Researcher: The target is a bacterial YchJ-like middle NTF2-like domain-containing protein: MRTASTAERLMRSRFSAFAVHDAAYLLRSWHPSTRPEEIDFDPRLRWTRLEILGTTDGTPFHTEGTVEFRAHYTVRGEEGSQHENSRFARVDGAWVYVDAME

The starting nanobody, numbered sequentially like the target, is: QVQLVESGGGLVQAGGSLRLSCAASRRSFSNYDMAWFRQAPGKEREFVAKINYRGSSTTYGDSVKGRFTISRDKGKNTVYLQMDSLKPEDTAVYYCAALPYGLRDNNEHLFDYWGQGTQVTVSS

Modelled complex:
């Protein structure tokens, strides 16, 4: 089973999964304490581009990290973007998404 | 298909309180950020309050901050708006809305799911 080597690589793979509506990948790469029961993709929301703005920790030698990014989207044809700083951690050796920092 | 249903509206005197409820029939909404908006006659729809999917973060419009409290009960799949110290200016139809999964914004144009609304009338 392949797993991301860094938190940033995990973030990039999760963005792709959002864009193609891969719920199974999103759920298994989600920290158990914050994982939703299911994901219901809105077909009118399309994720189009990811900009990585910075990271803290999250290397192969860390157990926690953050990834700050701007995710671009369209909703009903209107363009927008969302700036976030997300937390990542290892669970059983694999990087998983935890939640967004406030 | 009706997926969000508001209740709890009515007539109340200024200074009074009301609690609105928004029942979601779709279990996946327990994982959505949820919001209340309101619209008075002849005015644009106004953001009132939003609560994130975990219930850990809330945001309020300036005109209601300190008087209104949004909360949710994930077990009942229901979102609440406690409205205290009501003023005649709070008279409006109140709408519950759900933000598309993944978005975390207060802009009404991003919300895809809306209830039918419940009327709140505050008399002086």
């Amino acid at each position: 089973m392949r797993t991301a080597s860094t938190a940033e690589r995990l973030m990039r793979s999760r963005f792709s999964a959002f864009a193609v509506h891969d719920a199974a990948y999103l759920l298994r790469s989600w920290h158990p304490s914050t994982r939703p029961e299911e994901i219901d993709f809105d077909p009118r929301l399309r994720w189009t581009r990811l900009e990585i703005l910075g990271t803290t920790d999250g290397t192969p030698f860390h157990t926690e990290g953050t990834v700050e990014f701007r995710a671009h989207y369209t909703v009903r044809g209107e363009e927008g973007s969302q700036h976030e700083n997300s937390r990542f951690a290892r669970v059983d050796g694999a990087w998983v998404y935890v939640d967004a920092m406030e | 298909q009706v997926q969000l249903v508001e209740s709890g509206g009515g007539l109340v005197q200024a200074g009074g309180s009301l609690r609105l409820s928004c029942a979601a029939s779709r279990r996946s909404f327990s994982n959505y950020d949820m919001a209340w908006f309101r619209q008075a006659p002849g005015k644009e729809r106004e953001f009132v309050a939003k609560i994130n999917y975990r219930g850990s973060s809330t945001t309020y419009g300036d005109s209601v901050k300190g008087r209104f409290t949004i909360s949710r009960d994930k077990g009942k799949n229901t979102v609440y708006l406690q409205m205290d110290s009501l003023k005649p200016e709070d008279t409006a139809v109140y709408y519950c809305a759900a933000l598309p999964y993944g978005l975390r914004d207060n802009n009404e144009h991003l919300f895809d799911y809306w209830g039918q609304g419940t009327q709140v009338t505050v008399s002086s």

Modeller: All structures and binding outcomes here come from computed predictions, not measurements.

Researcher: Round one mutates the binder's Asn31 to Asp, in CDR1. What happens?

Modeller: Predicted affinity is lower, so the starting design remains the incumbent. Asn31 hydrogen-bonds to the backbone of target Glu38, whereas the variant cannot be placed reliably. Asp lacks the amide donor and may be repelled by this acidic stretch.

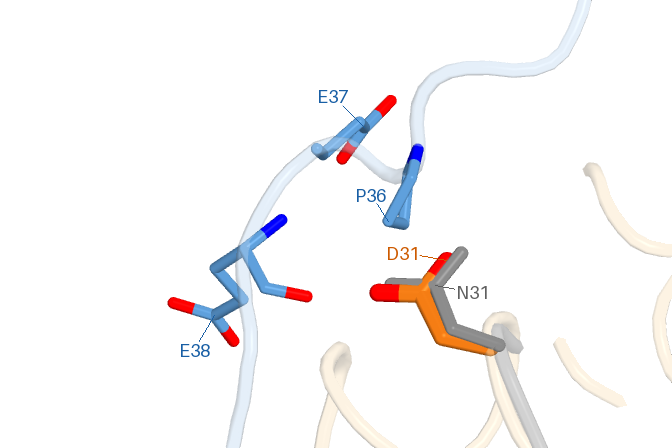
Asn31 to Asp, overlaid on the earlier pose near target Pro36, Glu37 and Glu38, with the old side chain gray, the new orange and target residues blue. Each close-up shows one of several predicted models, with close polar atoms joined by dashes; the discussion ignores those that don't recur across predictions.

Researcher: What about Phe111 to Pro with Asp112 to Glu, in CDR3?

Modeller: The pair lowers predicted affinity and leaves the pose uncertain. Phe111 has no consistent contact, while Asp112 forms salt bridges with target Arg44 and Arg76. Proline might distort the loop, or the longer acid might fit poorly.

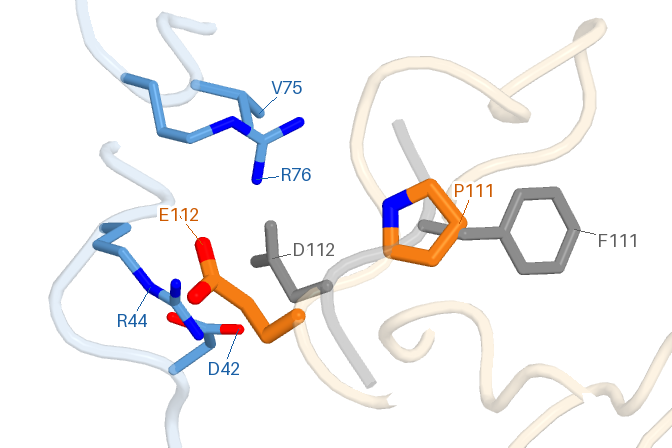
Phe111 to Pro and Asp112 to Glu, overlaid on the earlier pose near target Asp42, Arg44 and Arg76.

Researcher: And Asp112 to Leu alone?

Modeller: Predicted affinity is far higher, making this the incumbent. Despite its salt bridges, Asp112 sits near the like charge of target Asp42. Leu rests against that residue and both arginines. Binder Tyr113 also gains a hydrogen bond to Asp42, while Pro100 loses contact with it. Packing without repulsion apparently outweighs the lost bridges.

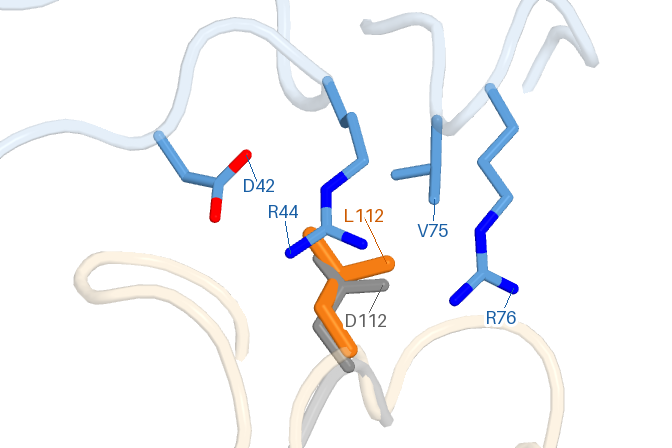
Asp112 to Leu beside target Asp42, Arg44 and Arg76.

Researcher: How do Leu103 to Lys and Arg104 to Trp, in CDR3, fare?

Modeller: They give much lower predicted affinity, with no dependable pose. Leu103 nestles against target Leu45, Trp47 and Tyr73, a hydrophobic patch that probably disfavors charged Lys. Arg104 hydrogen-bonds through its backbone to target Gln82 and makes a salt bridge with Glu84 that Trp cannot. Either mutation could be responsible.

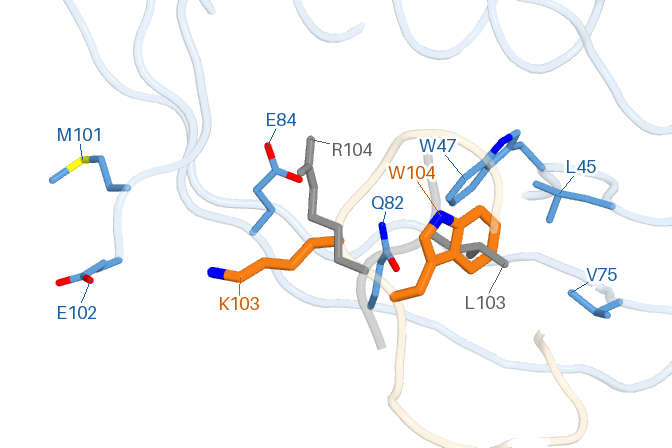
Leu103 to Lys and Arg104 to Trp, overlaid on the earlier pose near target Leu45, Trp47, Gln82 and Glu84.

Researcher: What does Ser30 to Asn do in CDR1?

Modeller: Predicted affinity is essentially unchanged, so the incumbent keeps Ser. It only grazes target Glu37, and Asn finds no lasting partner, suggesting a peripheral position.

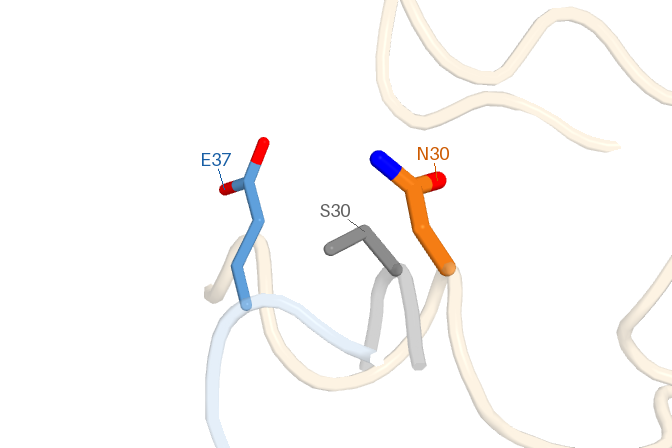
Ser30 to Asn near target Glu37.

Researcher: And His109 to Gln, in CDR3?

Modeller: This round ends with lower predicted affinity. In the incumbent, His109 hydrogen-bonds to target Glu78; Gln lies against Val75 instead. Some contacts appear elsewhere, but binder Tyr101 leaves target Phe18 and binder Leu103 leaves target Tyr73. Those losses may outweigh the gains.

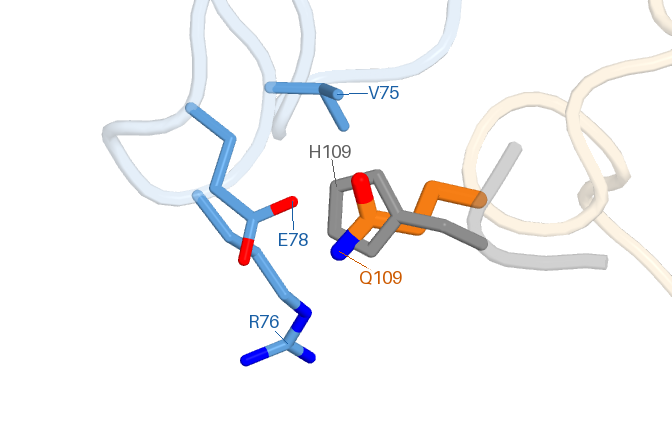
His109 to Gln beside target Val75, Arg76 and Glu78.

Researcher: What comes of Leu112 to Ile with neighboring Tyr113 to His?

Modeller: Predicted affinity is lower. The pose shifts, and Ile keeps Leu's contact with target Asp42 but loses Arg44 and Arg76. His113 hydrogen-bonds to target Asp40, where Tyr engages Asp42. Ile's branching near the backbone may fit less well, though its effect is not isolated.

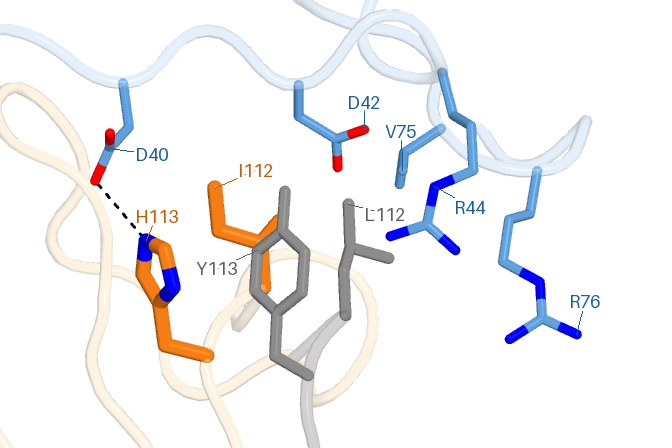
Leu112 to Ile and Tyr113 to His with target Asp40, Asp42, Arg44 and Arg76.

Researcher: How about Leu103 to Pro plus Leu112 to Asp?

Modeller: Together they send predicted affinity far lower, and no trustworthy pose emerges. Asp112 restores the acid already disfavored near target Asp42. Proline may add to the cost by constraining CDR3 and withdrawing Leu103 from the hydrophobic patch.

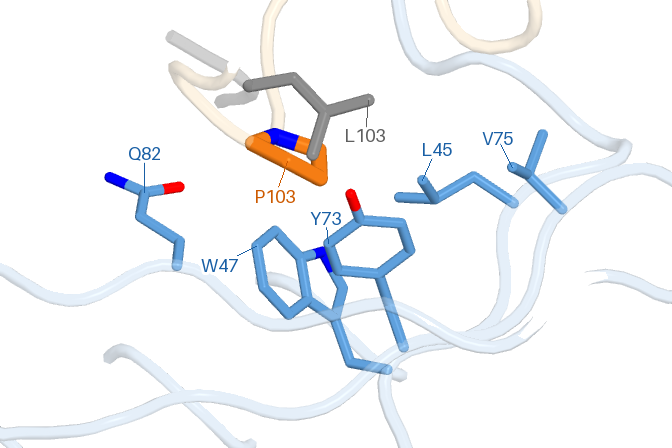
Leu103 to Pro beside target Leu45, Trp47 and Tyr73.

Researcher: And Leu112 to Gly by itself?

Modeller: Predicted affinity is much lower, with the binder's placement unresolved. Gly has no side chain to lay against target Asp42, Arg44 and Arg76. Since it is also uncharged, Leu's advantage probably involves filling space or steadying the loop, beyond simply removing an acid.

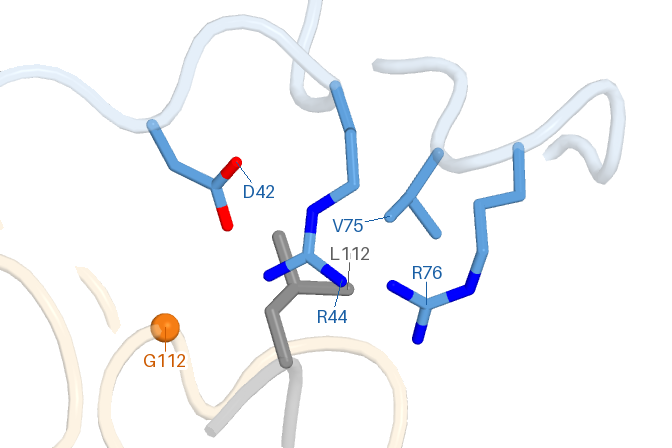
Leu112 to Gly near target Asp42, Arg44 and Arg76.

Researcher: What happens with Tyr32 to Thr in CDR1 and Pro100 to Asp in CDR3?

Modeller: The result is far lower predicted affinity and an uncertain pose. Tyr32 brushes target Asp40, and Pro100 now sits against target Leu45. Asp would bring charge to that nonpolar contact and might loosen the loop, but Thr could contribute too.

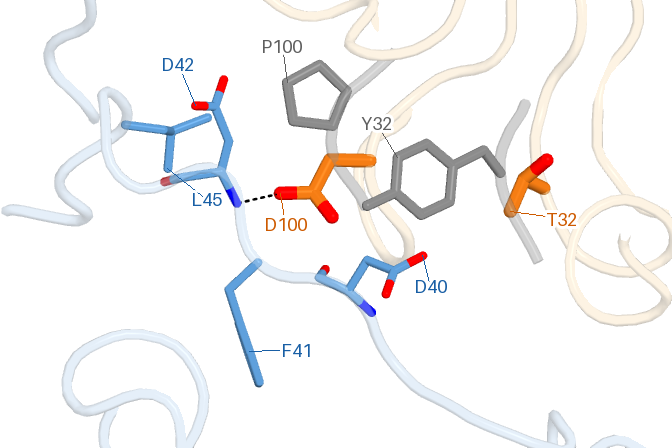
Tyr32 to Thr and Pro100 to Asp with target Asp40, Asp42 and Leu45.

Researcher: And Gly102 to Phe with Phe111 to Asp, both in CDR3?

Modeller: Predicted affinity is sharply lower, and the variant has no reliable placement. Gly102's backbone hydrogen-bonds to target Gln82, a close approach that a bulky ring might obstruct. Phe111 only skims target Arg76, so any cost there may involve the loop's own structure.

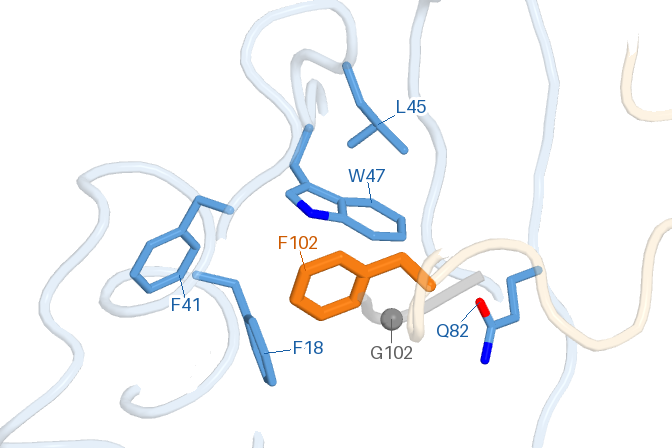
Gly102 to Phe among target Phe18, Phe41, Leu45, Trp47 and Gln82.

Researcher: How does Ser30 to Tyr with Leu112 to Arg compare?

Modeller: It has lower predicted affinity. Tyr30 makes no persistent contact. Arg112 gains a salt bridge to target Asp40 and a hydrogen bond to the Phe41 backbone, but loses Leu's contacts with target Arg44 and Arg76, which may repel it. The pose shifts, and binder Tyr101 and Leu103 each lose an aromatic partner.

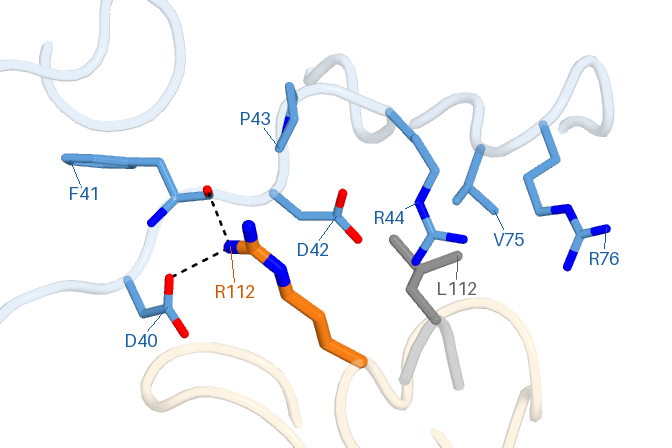
Leu112 to Arg with target Asp40, Phe41, Asp42, Arg44 and Arg76.

Researcher: What about Asn31 to Ser in CDR1 with Tyr53 to Phe in CDR2?

Modeller: Predicted affinity is higher, and both join Leu112 in the incumbent. Ser31 retains contact with target Pro36 and the hydrogen bond to Glu38's backbone, losing the one to Glu37's. Phe53 exchanges Tyr's hydrogen bond to the target Thr34 backbone for contact with Pro36, plausibly a good partner for a nonpolar ring. Binder Arg54 gains contact with Thr34, while binder Arg26 loses its salt bridge to target Asp40. Neither mutation can be credited alone.

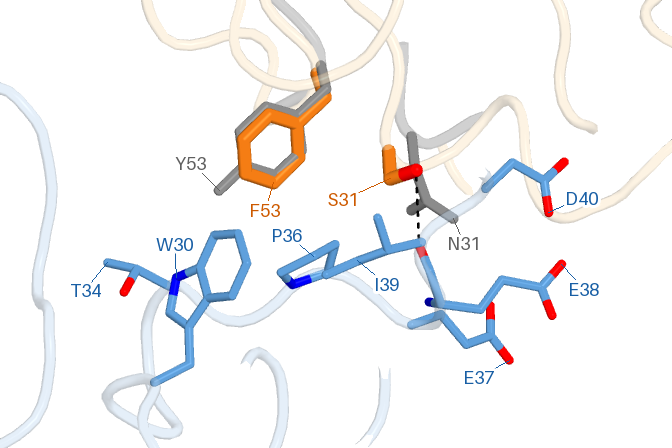
Asn31 to Ser and Tyr53 to Phe beside target Thr34, Pro36, Glu37 and Glu38.

Researcher: And Arg27 to His, in CDR1, with Leu103 to Asp?

Modeller: That pair makes predicted affinity far lower. His27 loses only a faint contact with target Glu38. In a shifted pose, Asp103 abandons the hydrophobic patch for target His83 and a salt bridge with Arg70. Binder Tyr101 moves onto the patch, and Ser31 and Tyr32 lose their contacts. The cost of burying an acid may drive this rearrangement.

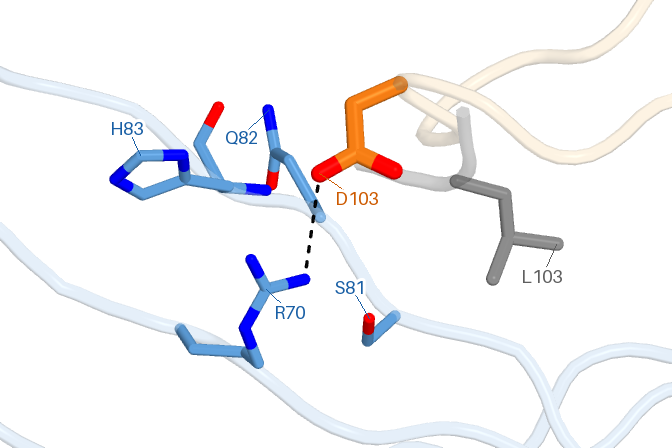
Leu103 to Asp near target Arg70 and His83, with the old binder overlaid on the new pose.

Researcher: What follows from Tyr32 to Ser and Leu103 to Gln?

Modeller: Much lower predicted affinity. Ser32 loses Tyr's contact with target Asp40, and Gln103 leaves the patch, merely brushing target Ser81 and His83. The pose shifts, pulling binder Ser31 and Phe53 off target Pro36. Even a neutral polar residue seems a poor substitute for Leu103, although Ser32 may share the blame.

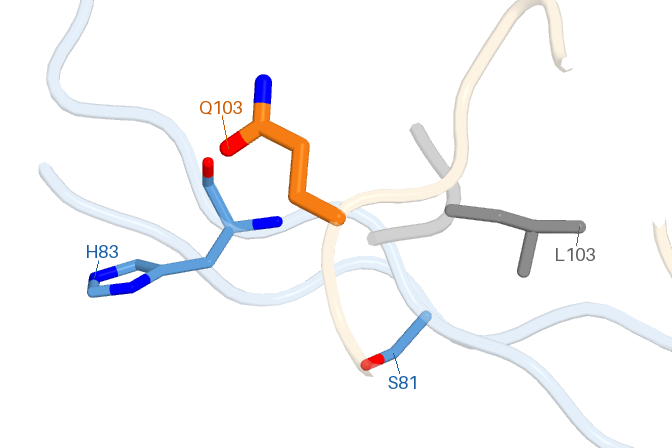
Leu103 to Gln near target Ser81 and His83, with the old binder overlaid on the new pose.

Researcher: How about Arg27 to Asn with Gly102 to Asn?

Modeller: Predicted affinity comes out far lower. Either residue at 27 just grazes target Glu38. Asn102 keeps the backbone bond to target Gln82 and adds contacts with Phe18 and Trp47. Binder Ser31 loses target Pro36, and Leu112 loses a backbone bond to target Arg44. These changes do not readily explain so large a drop; burying an amide among aromatic rings is one possible cost.

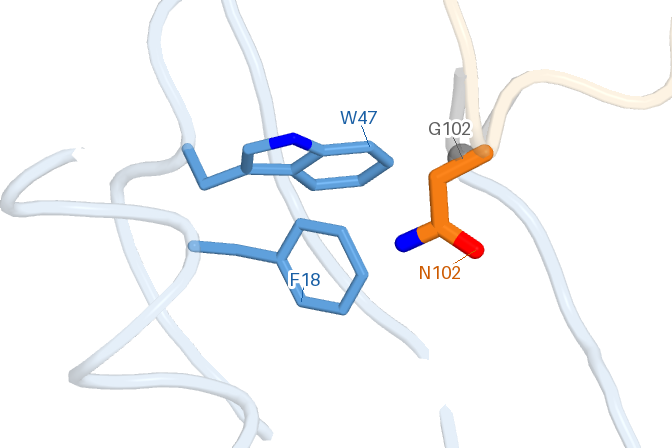
Gly102 to Asn beside target Phe18 and Trp47.

Researcher: Which design is best overall?

Modeller: The incumbent carrying Asn31 to Ser, Tyr53 to Phe and Asp112 to Leu. Its predicted affinity is far higher than the starting design's, with moderate confidence in the modelled interface. Its sequence is: QVQLVESGGGLVQAGGSLRLSCAASRRSFSSYDMAWFRQAPGKEREFVAKINFRGSSTTYGDSVKGRFTISRDKGKNTVYLQMDSLKPEDTAVYYCAALPYGLRDNNEHLFLYWGQGTQVTVSS

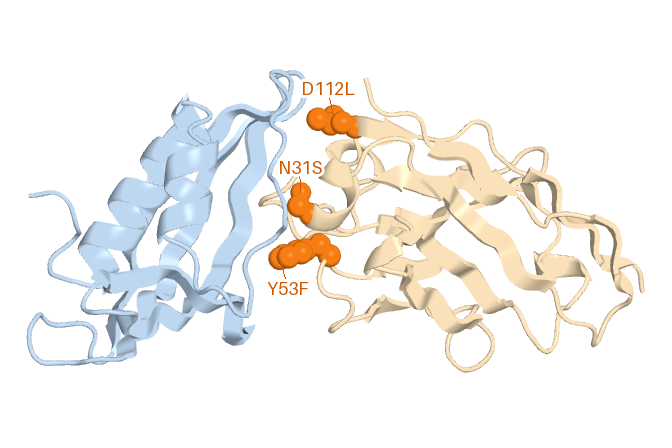
The final complex, with the target pale blue, the binder pale orange and the mutated side chains as orange spheres.

Researcher: What does this target want from a binder?

Modeller: The predictions favor an interface led by CDR3. The clearest evidence is for Leu112 against target Asp42 and Arg44, where it far surpasses Asp or Gly. Binder Leu103 covers target Leu45, Trp47 and Tyr73, with Pro100 and Leu110 adding nonpolar contacts, while aromatic Tyr101 meets target Phe18 and Trp30. Small Gly102 and the Arg104 backbone hydrogen-bond to target Gln82, Tyr113 bonds to target Asp42, and His is preferred to Gln at binder position 109. Outside CDR3, small polar Ser31 and aromatic Phe53 are favored together around target Pro36.

The predictions argue against Asp at binder position 31. They also disfavor charged or polar residues or Pro at 103, and larger residues at 102, though that evidence comes only from paired mutations. Variants that gain a salt bridge while giving up leucine packing have lower predicted affinity here.